# Shaping a nanobody against ribosomal protein L11 methyltransferase

The target is the 50S ribosomal protein L11 methyltransferase of a Chloroflexota bacterium, possibly just one domain of it.

Target sequence: MKIDLYIARGDAIAEDALTVIAEGASSAGLDDAAIETIEVASDDEARALRCLGSPTIRVEGLDIEYGEREPPETTSGDRYYSTPEGWRRLPTAGMVAFAIRETRARLGGGS

Starting nanobody: QVQLVESGGGLVQAGGSLRLSCTASGRTFSIYEMAWFRQAPGKEREFLATVNWIDGGTYYMDSVKGRFTISRDKGKNTVYLQMDSLKPEDTAVYYCTARTLATAFPLYWGQGTQVTVSS

This is the structural model for those sequences.
Amino acid sequence: MKIDLYIARGDAIAEDALTVIAEGASSAGLDDAAIETIEVASDDEARALRCLGSPTIRVEGLDIEYGEREPPETTSGDRYYSTPEGWRRLPTAGMVAFAIRETRARLGGGS
Amino acid sequence: QVQLVESGGGLVQAGGSLRLSCTASGRTFSIYEMAWFRQAPGKEREFLATVNWIDGGTYYMDSVKGRFTISRDKGKNTVYLQMDSLKPEDTAVYYCTARTLATAFPLYWGQGTQVTVSS
């Protein structure tokens, strides 16, 4: 299962984002996650990569917050997640775990 | 274009109350959610509370839950932050922001209003 992390060049939150992804993957029982970090250096690159802001996290190509219904606007600037604790620069580990479980069900043909 | 203008900041003693207002103008039909942030000197900007513009649903940070209340008046294109039981730690510039369904980030920001809570 492939997880893509889009992170702005120089964004200090990158290590924390990797930690949240690892925690969510562990919680979902995923031992074979392939995590790729993709640096976004400009708004032009954000548009080309469909980066919704830093950090953007996709599981098998689907955004963990929006799935297939991504907002159309992109940025290399800061993204905020709607979490149970309000707007945060990071998703919760639970949001990551949920996205992984949903993707597993989808790839398993609805199990 | 949406312009946001905050008001209602000022100096208040600890234990006091203030009500902040933020009035939106321009293409306000695109607003989906509005929020309050603050930034104290030397600190990062901090999310406080949000209100969904459509259904009125709210969320609060634990640090302000029970003391601060966000509300909206769609007819006046205005969001409010009622701040009660103020503490010196609440001293900051308070910012209003708005998000549309077009972005995963706050798109519009006000210029901020200063709140100073004296001990």

The site lay in the target's loops. Nanobody E33, A35, F37, F47, R99 and P106 gathered around target W87, with F37 and P106 also touching target Y80. CDR3, the third binding loop, ran along target P72, E73 and T75 and reached target Y66.

Numbering is sequential along each chain, with no antibody scheme, and residues are the nanobody's unless labelled as the target's. Each trial mutated the best design so far, called the parent. All structures and outcomes here were computed, and binding was never measured.

## Trial 1

The mutations A35->N and L101->I reduced predicted binding. The variant could not be placed reliably on the target. A35 had rested against target W87, where a polar amide may fit poorly, while L101 had only grazed target P71 and P72. Neither mutation was tested alone.

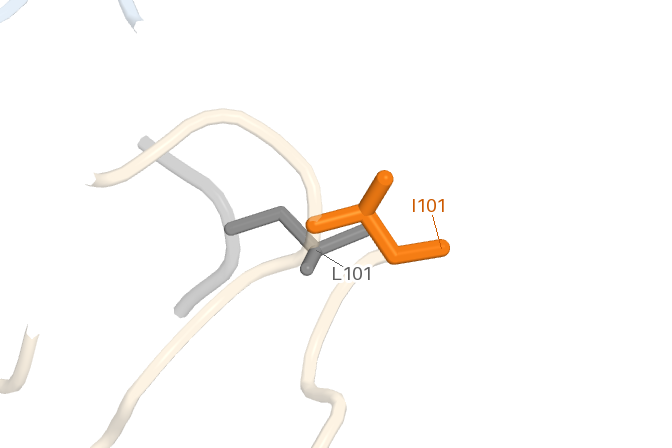
L101->I is shown with the old side chain gray and the new one orange; target residues, blue in other close-ups, are too distant to appear. These views use one predicted model apiece and draw its polar contacts as dashes; the description keeps to bonds found in a majority of the models.

## Trial 2

Together, A35->M, T50->M, F105->W and P106->W were predicted to be damaging. No dependable binding arrangement emerged. Every side chain grew, and A35, T50 and P106 had all bordered target W87, so crowding is a plausible cause.

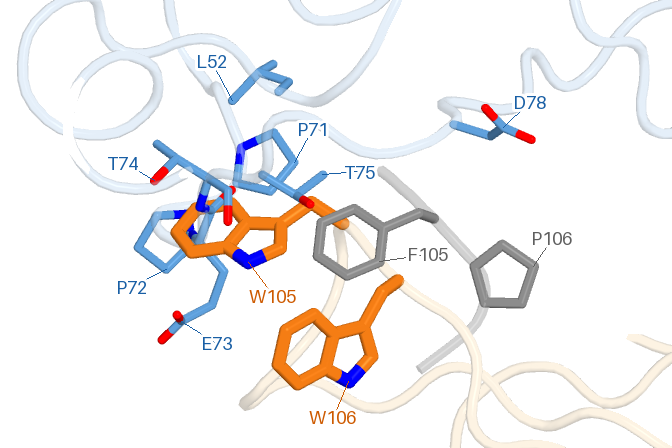
F105->W and P106->W are overlaid on the parent's pose near target E73, T74, T75 and D78.

## Trial 3

With F105->G alone, predicted binding was greatly improved, and the variant became the parent. The phenyl ring had leaned on target T75, whereas glycine hydrogen-bonded through its backbone to target Y66. Having no side chain, glycine can adopt unusual backbone angles, which probably let CDR3 settle differently.

A102 gained packing against target E73, A104 against target L52 and L107 against target T75. In exchange, A35 left target W87, and A104 lost its contact with target R79 and its backbone hydrogen bond with target Y80.

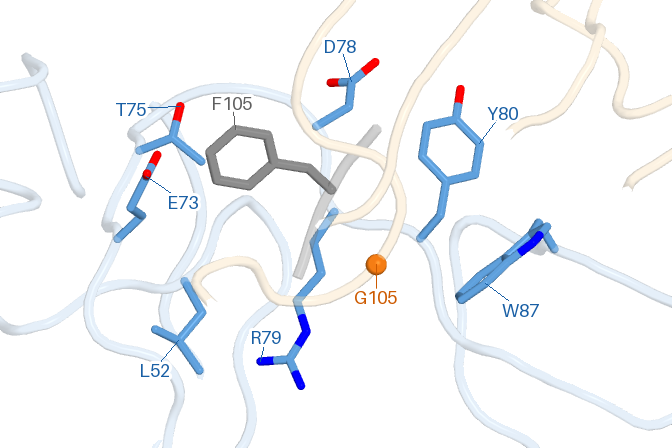
F105->G is shown among target T75, D78, R79, Y80 and W87.

## Trial 4

The predicted effect of Y108->R was strongly negative. Tyrosine had hydrogen-bonded to target E73, but arginine found no lasting partner despite its complementary charge. R99 gained a salt bridge to target E65, while A102 came away from target P72 and P106 from target W87. The harm may reflect this wider rearrangement more than the lost hydrogen bond.

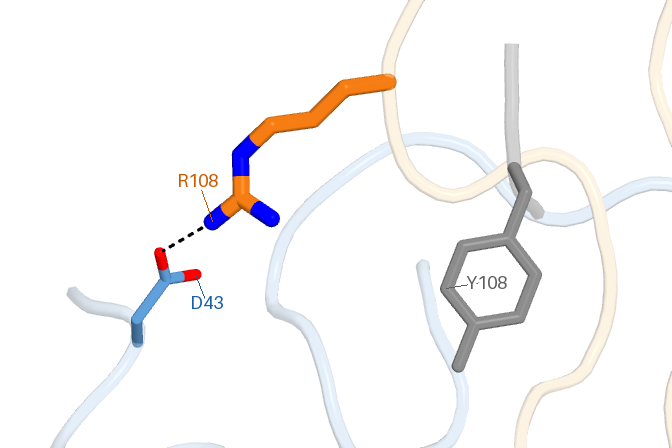
Y108->R appears near target D43, with the parent overlaid on the new pose.

## Trial 5

The modelled interface deteriorated sharply with A102->P and L107->T. The nanobody's position became uncertain. A102 had shared a backbone hydrogen bond with target E73, a pairing that proline, rigid and lacking an amide hydrogen, could disrupt. Threonine may also have replaced leucine poorly against target T75.

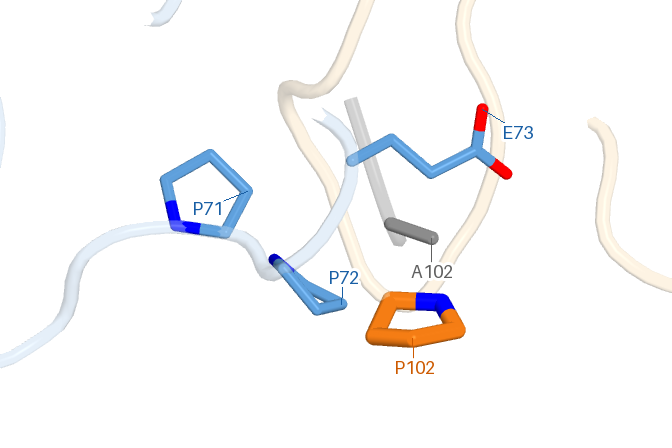
A102->P is overlaid on the parent's pose beside target P71, P72 and E73.

## Trial 6

Combining R99->K, T103->V, A104->G and G105->F greatly reduced predicted binding. Lysine stayed against target W87 and traded arginine's hydrogen bond to target Y66 for a salt bridge with target E65. Valine kept the contact with target E73, but G104 lost alanine's packing, and F105 lost the backbone bond to target Y66. Undoing trial 3 likely contributed, though the other mutations may share the blame.

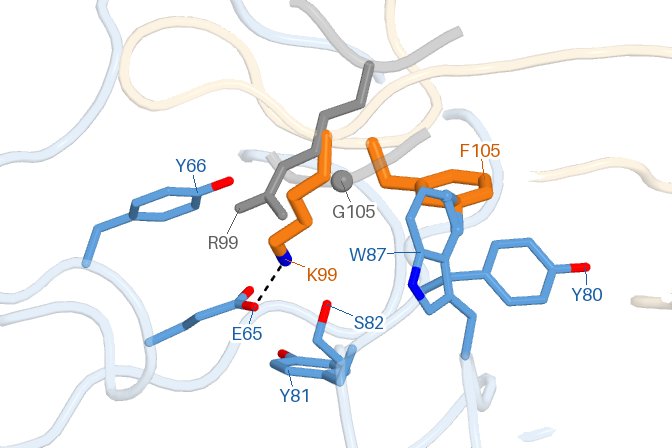
R99->K and G105->F are shown with target E65, Y66, Y80 and W87.

## Trial 7

A102->Y with A104->W was predicted to be highly damaging. The variant had no well-defined placement. A104 had nestled against target L52 and Y66, and a space suited to a methyl group may not admit an indole ring. This pair could not reveal the tyrosine's own effect.

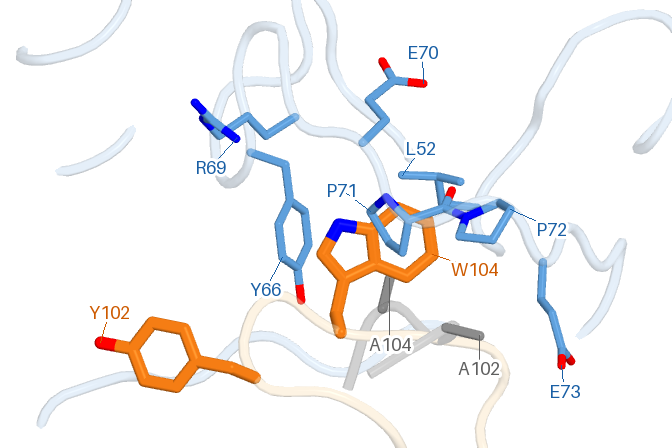
A104->W and A102->Y are overlaid on the parent's pose near target L52, Y66, P72 and E73.

## Trial 8

Predicted binding was much reduced by A104->F and Y108->F. Again, the complex could not be modelled with confidence. A ring at 104 may have crowded target L52 and Y66, while phenylalanine at 108 lacked the hydroxyl for bonding to target E73.

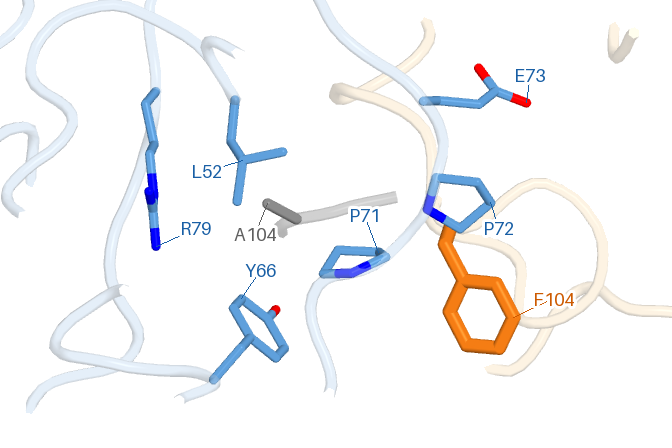
A104->F is overlaid on the parent's pose near target L52, Y66 and R79.

## Trial 9

T50->P and Y108->F had a strongly negative predicted effect. Proline pressed against target W87, which threonine had only brushed, but F108 lost hold of target E73. The hydrogen bonds from R99 to target Y66 and from A102 to the backbone of target E73 also disappeared. The added packing apparently could not offset a loosened CDR3.

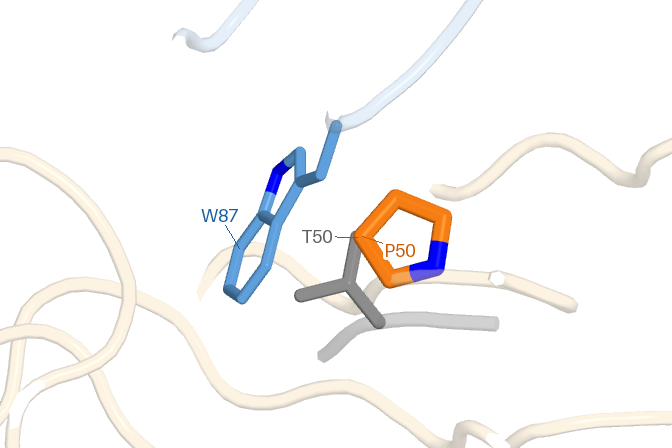
T50->P is shown beside target W87.

## Trial 10

The modelled interface improved with M34->I and A102->Y, and both were carried forward. Residue 34 had no stable target contact before or after. Y102 did what alanine had done, lying against target P72 and E73 and keeping the backbone bond to the latter.

The contacts therefore do not explain the gain, although aromatic rings often sit well on prolines. In hindsight, tryptophan at 104 was the likelier problem in trial 7.

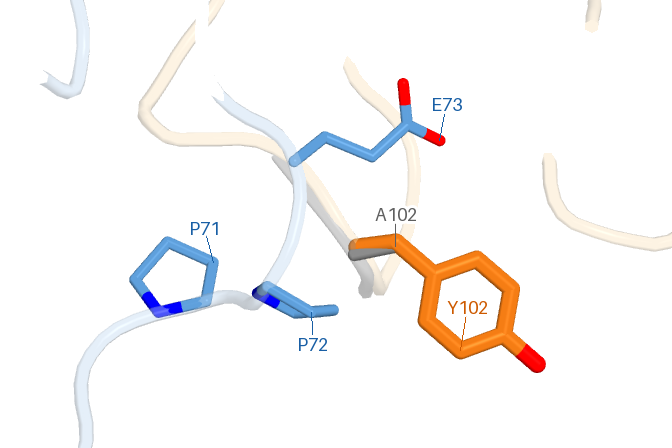
A102->Y is shown alongside target P71, P72 and E73.

## Trial 11

On its own, A104->G was predicted to be severely damaging. It removed the methyl group that touched target L52 and Y66, and no reliable pose remained. In this parent, consecutive glycines at 104 and 105 may have left the loop too mobile and poorly anchored.

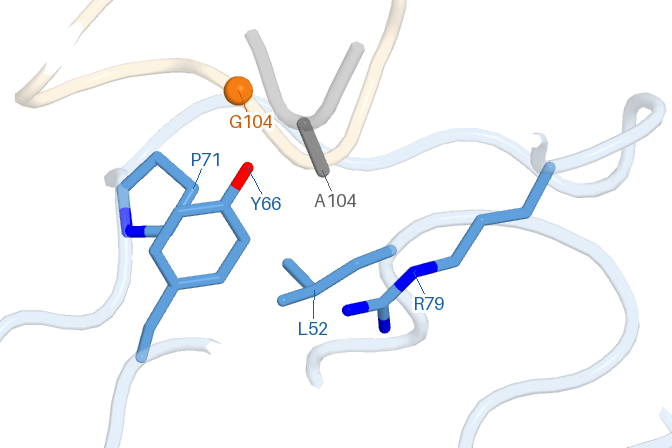
A104->G is shown with target L52, Y66, P71 and R79.

## Trial 12

Y59->M, Y102->N, G105->L and P106->S together reduced predicted binding by a wide margin. Methionine gained packing on target E85 and G86, and leucine touched target W87 while its backbone bonded to target Y66. However, N102 only skimmed target P72 and E73, and S106 gave up proline's packing on target Y80 and W87. The losses at these small polar residues may have outweighed the gains.

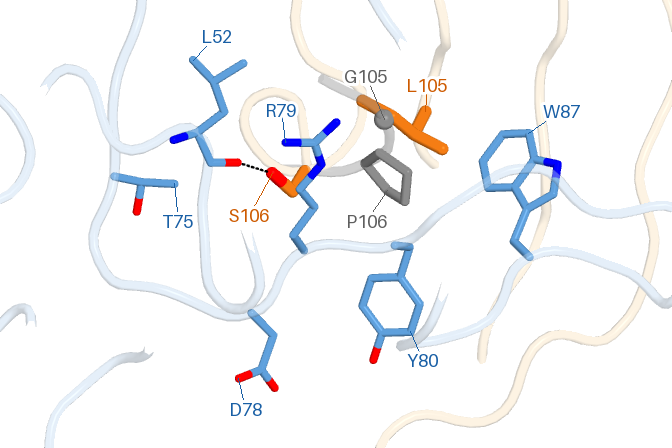
G105->L and P106->S are shown among target T75, R79, Y80 and W87.

## Trial 13

The predicted effect of L101->E, T103->S, A104->G and P106->R was positive, and all four entered the parent. The nanobody shifted on the target. Whereas proline had lain on target Y80 and W87, R106 formed a salt bridge with target E73, hydrogen-bonded to the backbone of target T74 and rested on target T75. Arginine's reach and positive charge suit this acidic, polar stretch.

E101, S103 and G104 made only glancing contacts. A35 returned to target W87, Y59 settled against target E85 and G86, and L107 left target T75. Glycine at 104, so damaging alone, was accommodated here, perhaps because R106 supplied a new anchor.

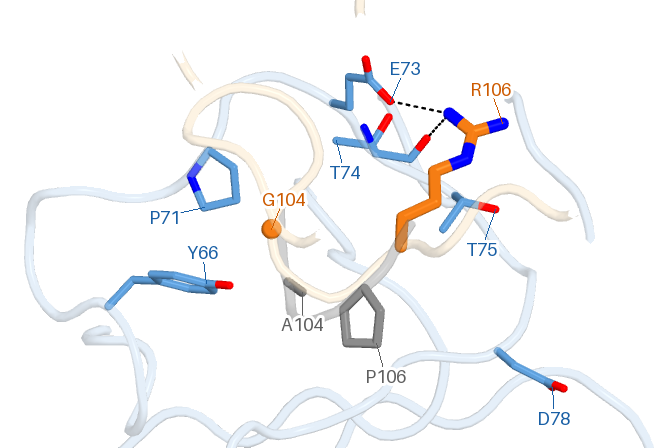
P106->R and A104->G appear near target Y66, E73, T74 and T75, with the old parent overlaid on the new pose.

## Trial 14

With A35->Y, Y102->D, G105->L and R106->Q, the modelled interface deteriorated badly. No convincing pose was found. Tyrosine may have crowded target W87, aspartate brought a like charge near target E73, and glutamine could not keep the salt bridge. Leucine may also have disturbed the backbone bonds from G105 to target Y66 and Y80.

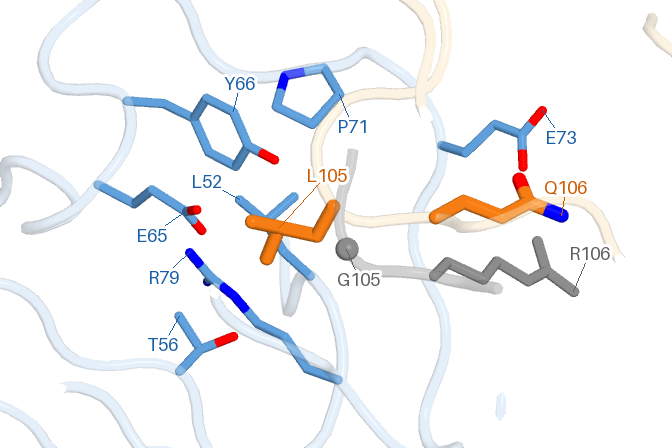
G105->L and R106->Q are overlaid on the parent's pose near target L52, Y66, E73 and R79.

## Trial 15

The single mutation R106->V greatly reduced predicted binding. Valine still touched target T75, but the salt bridge to target E73 and the hydrogen bond to target T74 were gone. This suggests that arginine's value lay mainly in its polar tip.

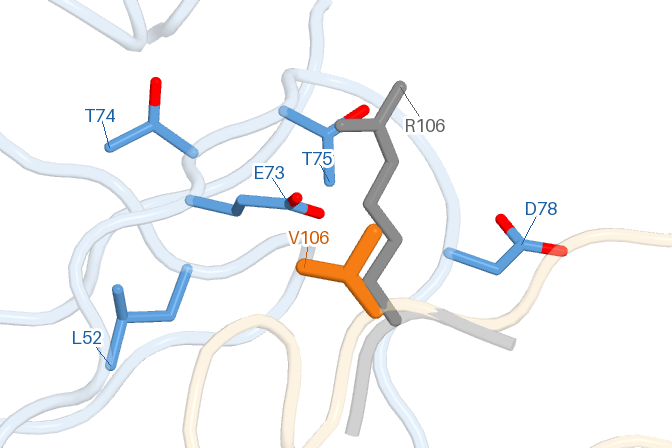
R106->V is shown beside target E73, T74 and T75.

## Trial 16

Y59->G and L107->V were predicted to be very damaging. Glycine gave up tyrosine's contacts with target E85 and G86, while valine kept leucine's with target Y80 and W87. Nearby, G105 lost its bond to target Y66 and R106 its salt bridge to target E73. Either the missing ring or the shorter side chain at 107 could have unsettled CDR3.

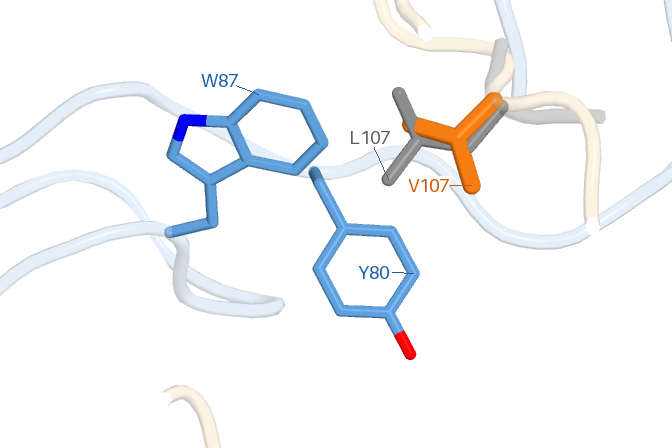
L107->V is shown against target Y80 and W87.

## Trial 17

For R106->Y, the predicted effect was strongly negative. The nanobody no longer had a trustworthy placement. Tyrosine is large and can hydrogen-bond but, like valine, is uncharged, which again points to the salt bridge with target E73.

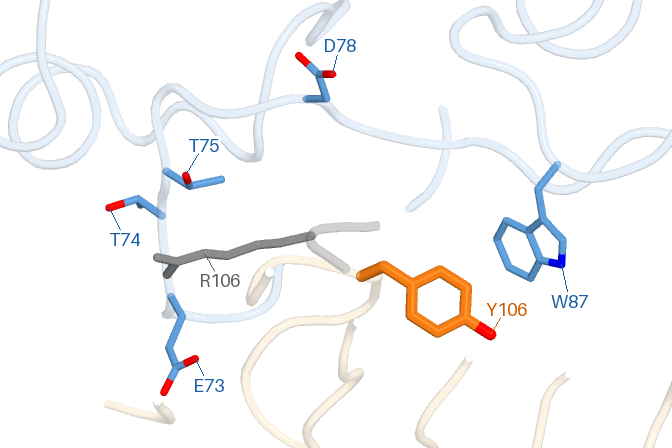
R106->Y is shown with target E73, T74, T75, D78 and W87.

## Trial 18

Y108->D was predicted to be tolerated, with binding about unchanged, and the parent was kept. The hydrogen bond from 108 to target E73 vanished, as did that from R106 to target T74. Meanwhile, Y59 bonded to the backbone of target P84, and Y102 regained packing on target E73. Unlike in trial 4, R106 now held that glutamate, which may have made Y108 dispensable.

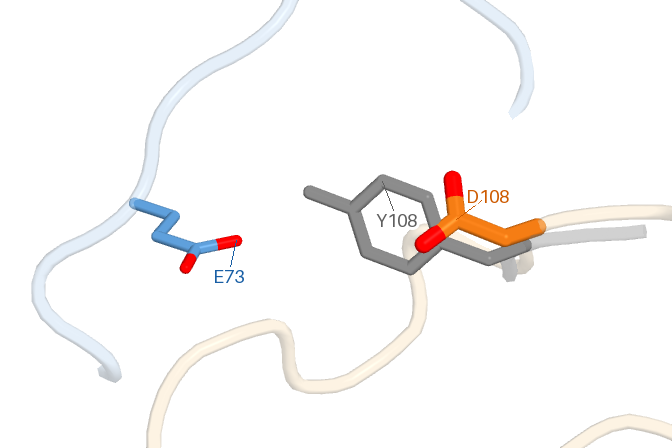
Y108->D is shown near target E73.

## The resulting design

The best design came from trial 13, with predicted binding greatly improved over the start and a confidently modelled interface. It carried M34->I, L101->E, A102->Y, T103->S, A104->G, F105->G and P106->R.

Final nanobody: QVQLVESGGGLVQAGGSLRLSCTASGRTFSIYEIAWFRQAPGKEREFLATVNWIDGGTYYMDSVKGRFTISRDKGKNTVYLQMDSLKPEDTAVYYCTARTEYSGGRLYWGQGTQVTVSS

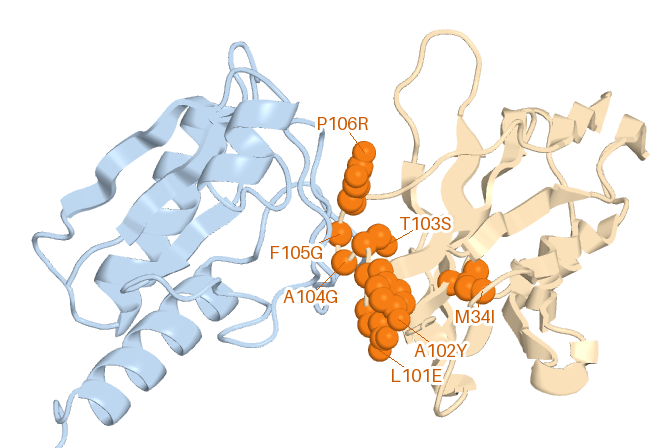
The whole final complex is shown with the target pale blue, the nanobody pale orange and the side chains changed from the start as orange spheres.

## What this target wants from a binder

The predictions favor a largely hydrophobic cradle for target W87 and Y80, built from A35, F37, F47, L107 and W109, with Y59 covering target E85 and G86. Polar residues complete it: E33 hydrogen-bonds to target S82 and W87, and R99 engages target E65, Y66 and the backbone of target Y80.

In CDR3, they favor glycine at 105, whose backbone bonds to target Y66 and Y80, and arginine at 106, which pairs with target E73. Single mutations support both choices. Position 102 appears to need packing on target P72 and a backbone bond to target E73, which tyrosine and alanine both supplied. Position 104 seems best kept small, with glycine accommodated only in the combination that included R106. In that setting, 108 also accepted aspartate.

The predictions argue against bulk at 105 and against losing the charge at 106. Less certainly, because the evidence came from combined mutations, they also disfavor larger residues at 35 and 104, proline or short polar residues at 102, and removing the ring at 59.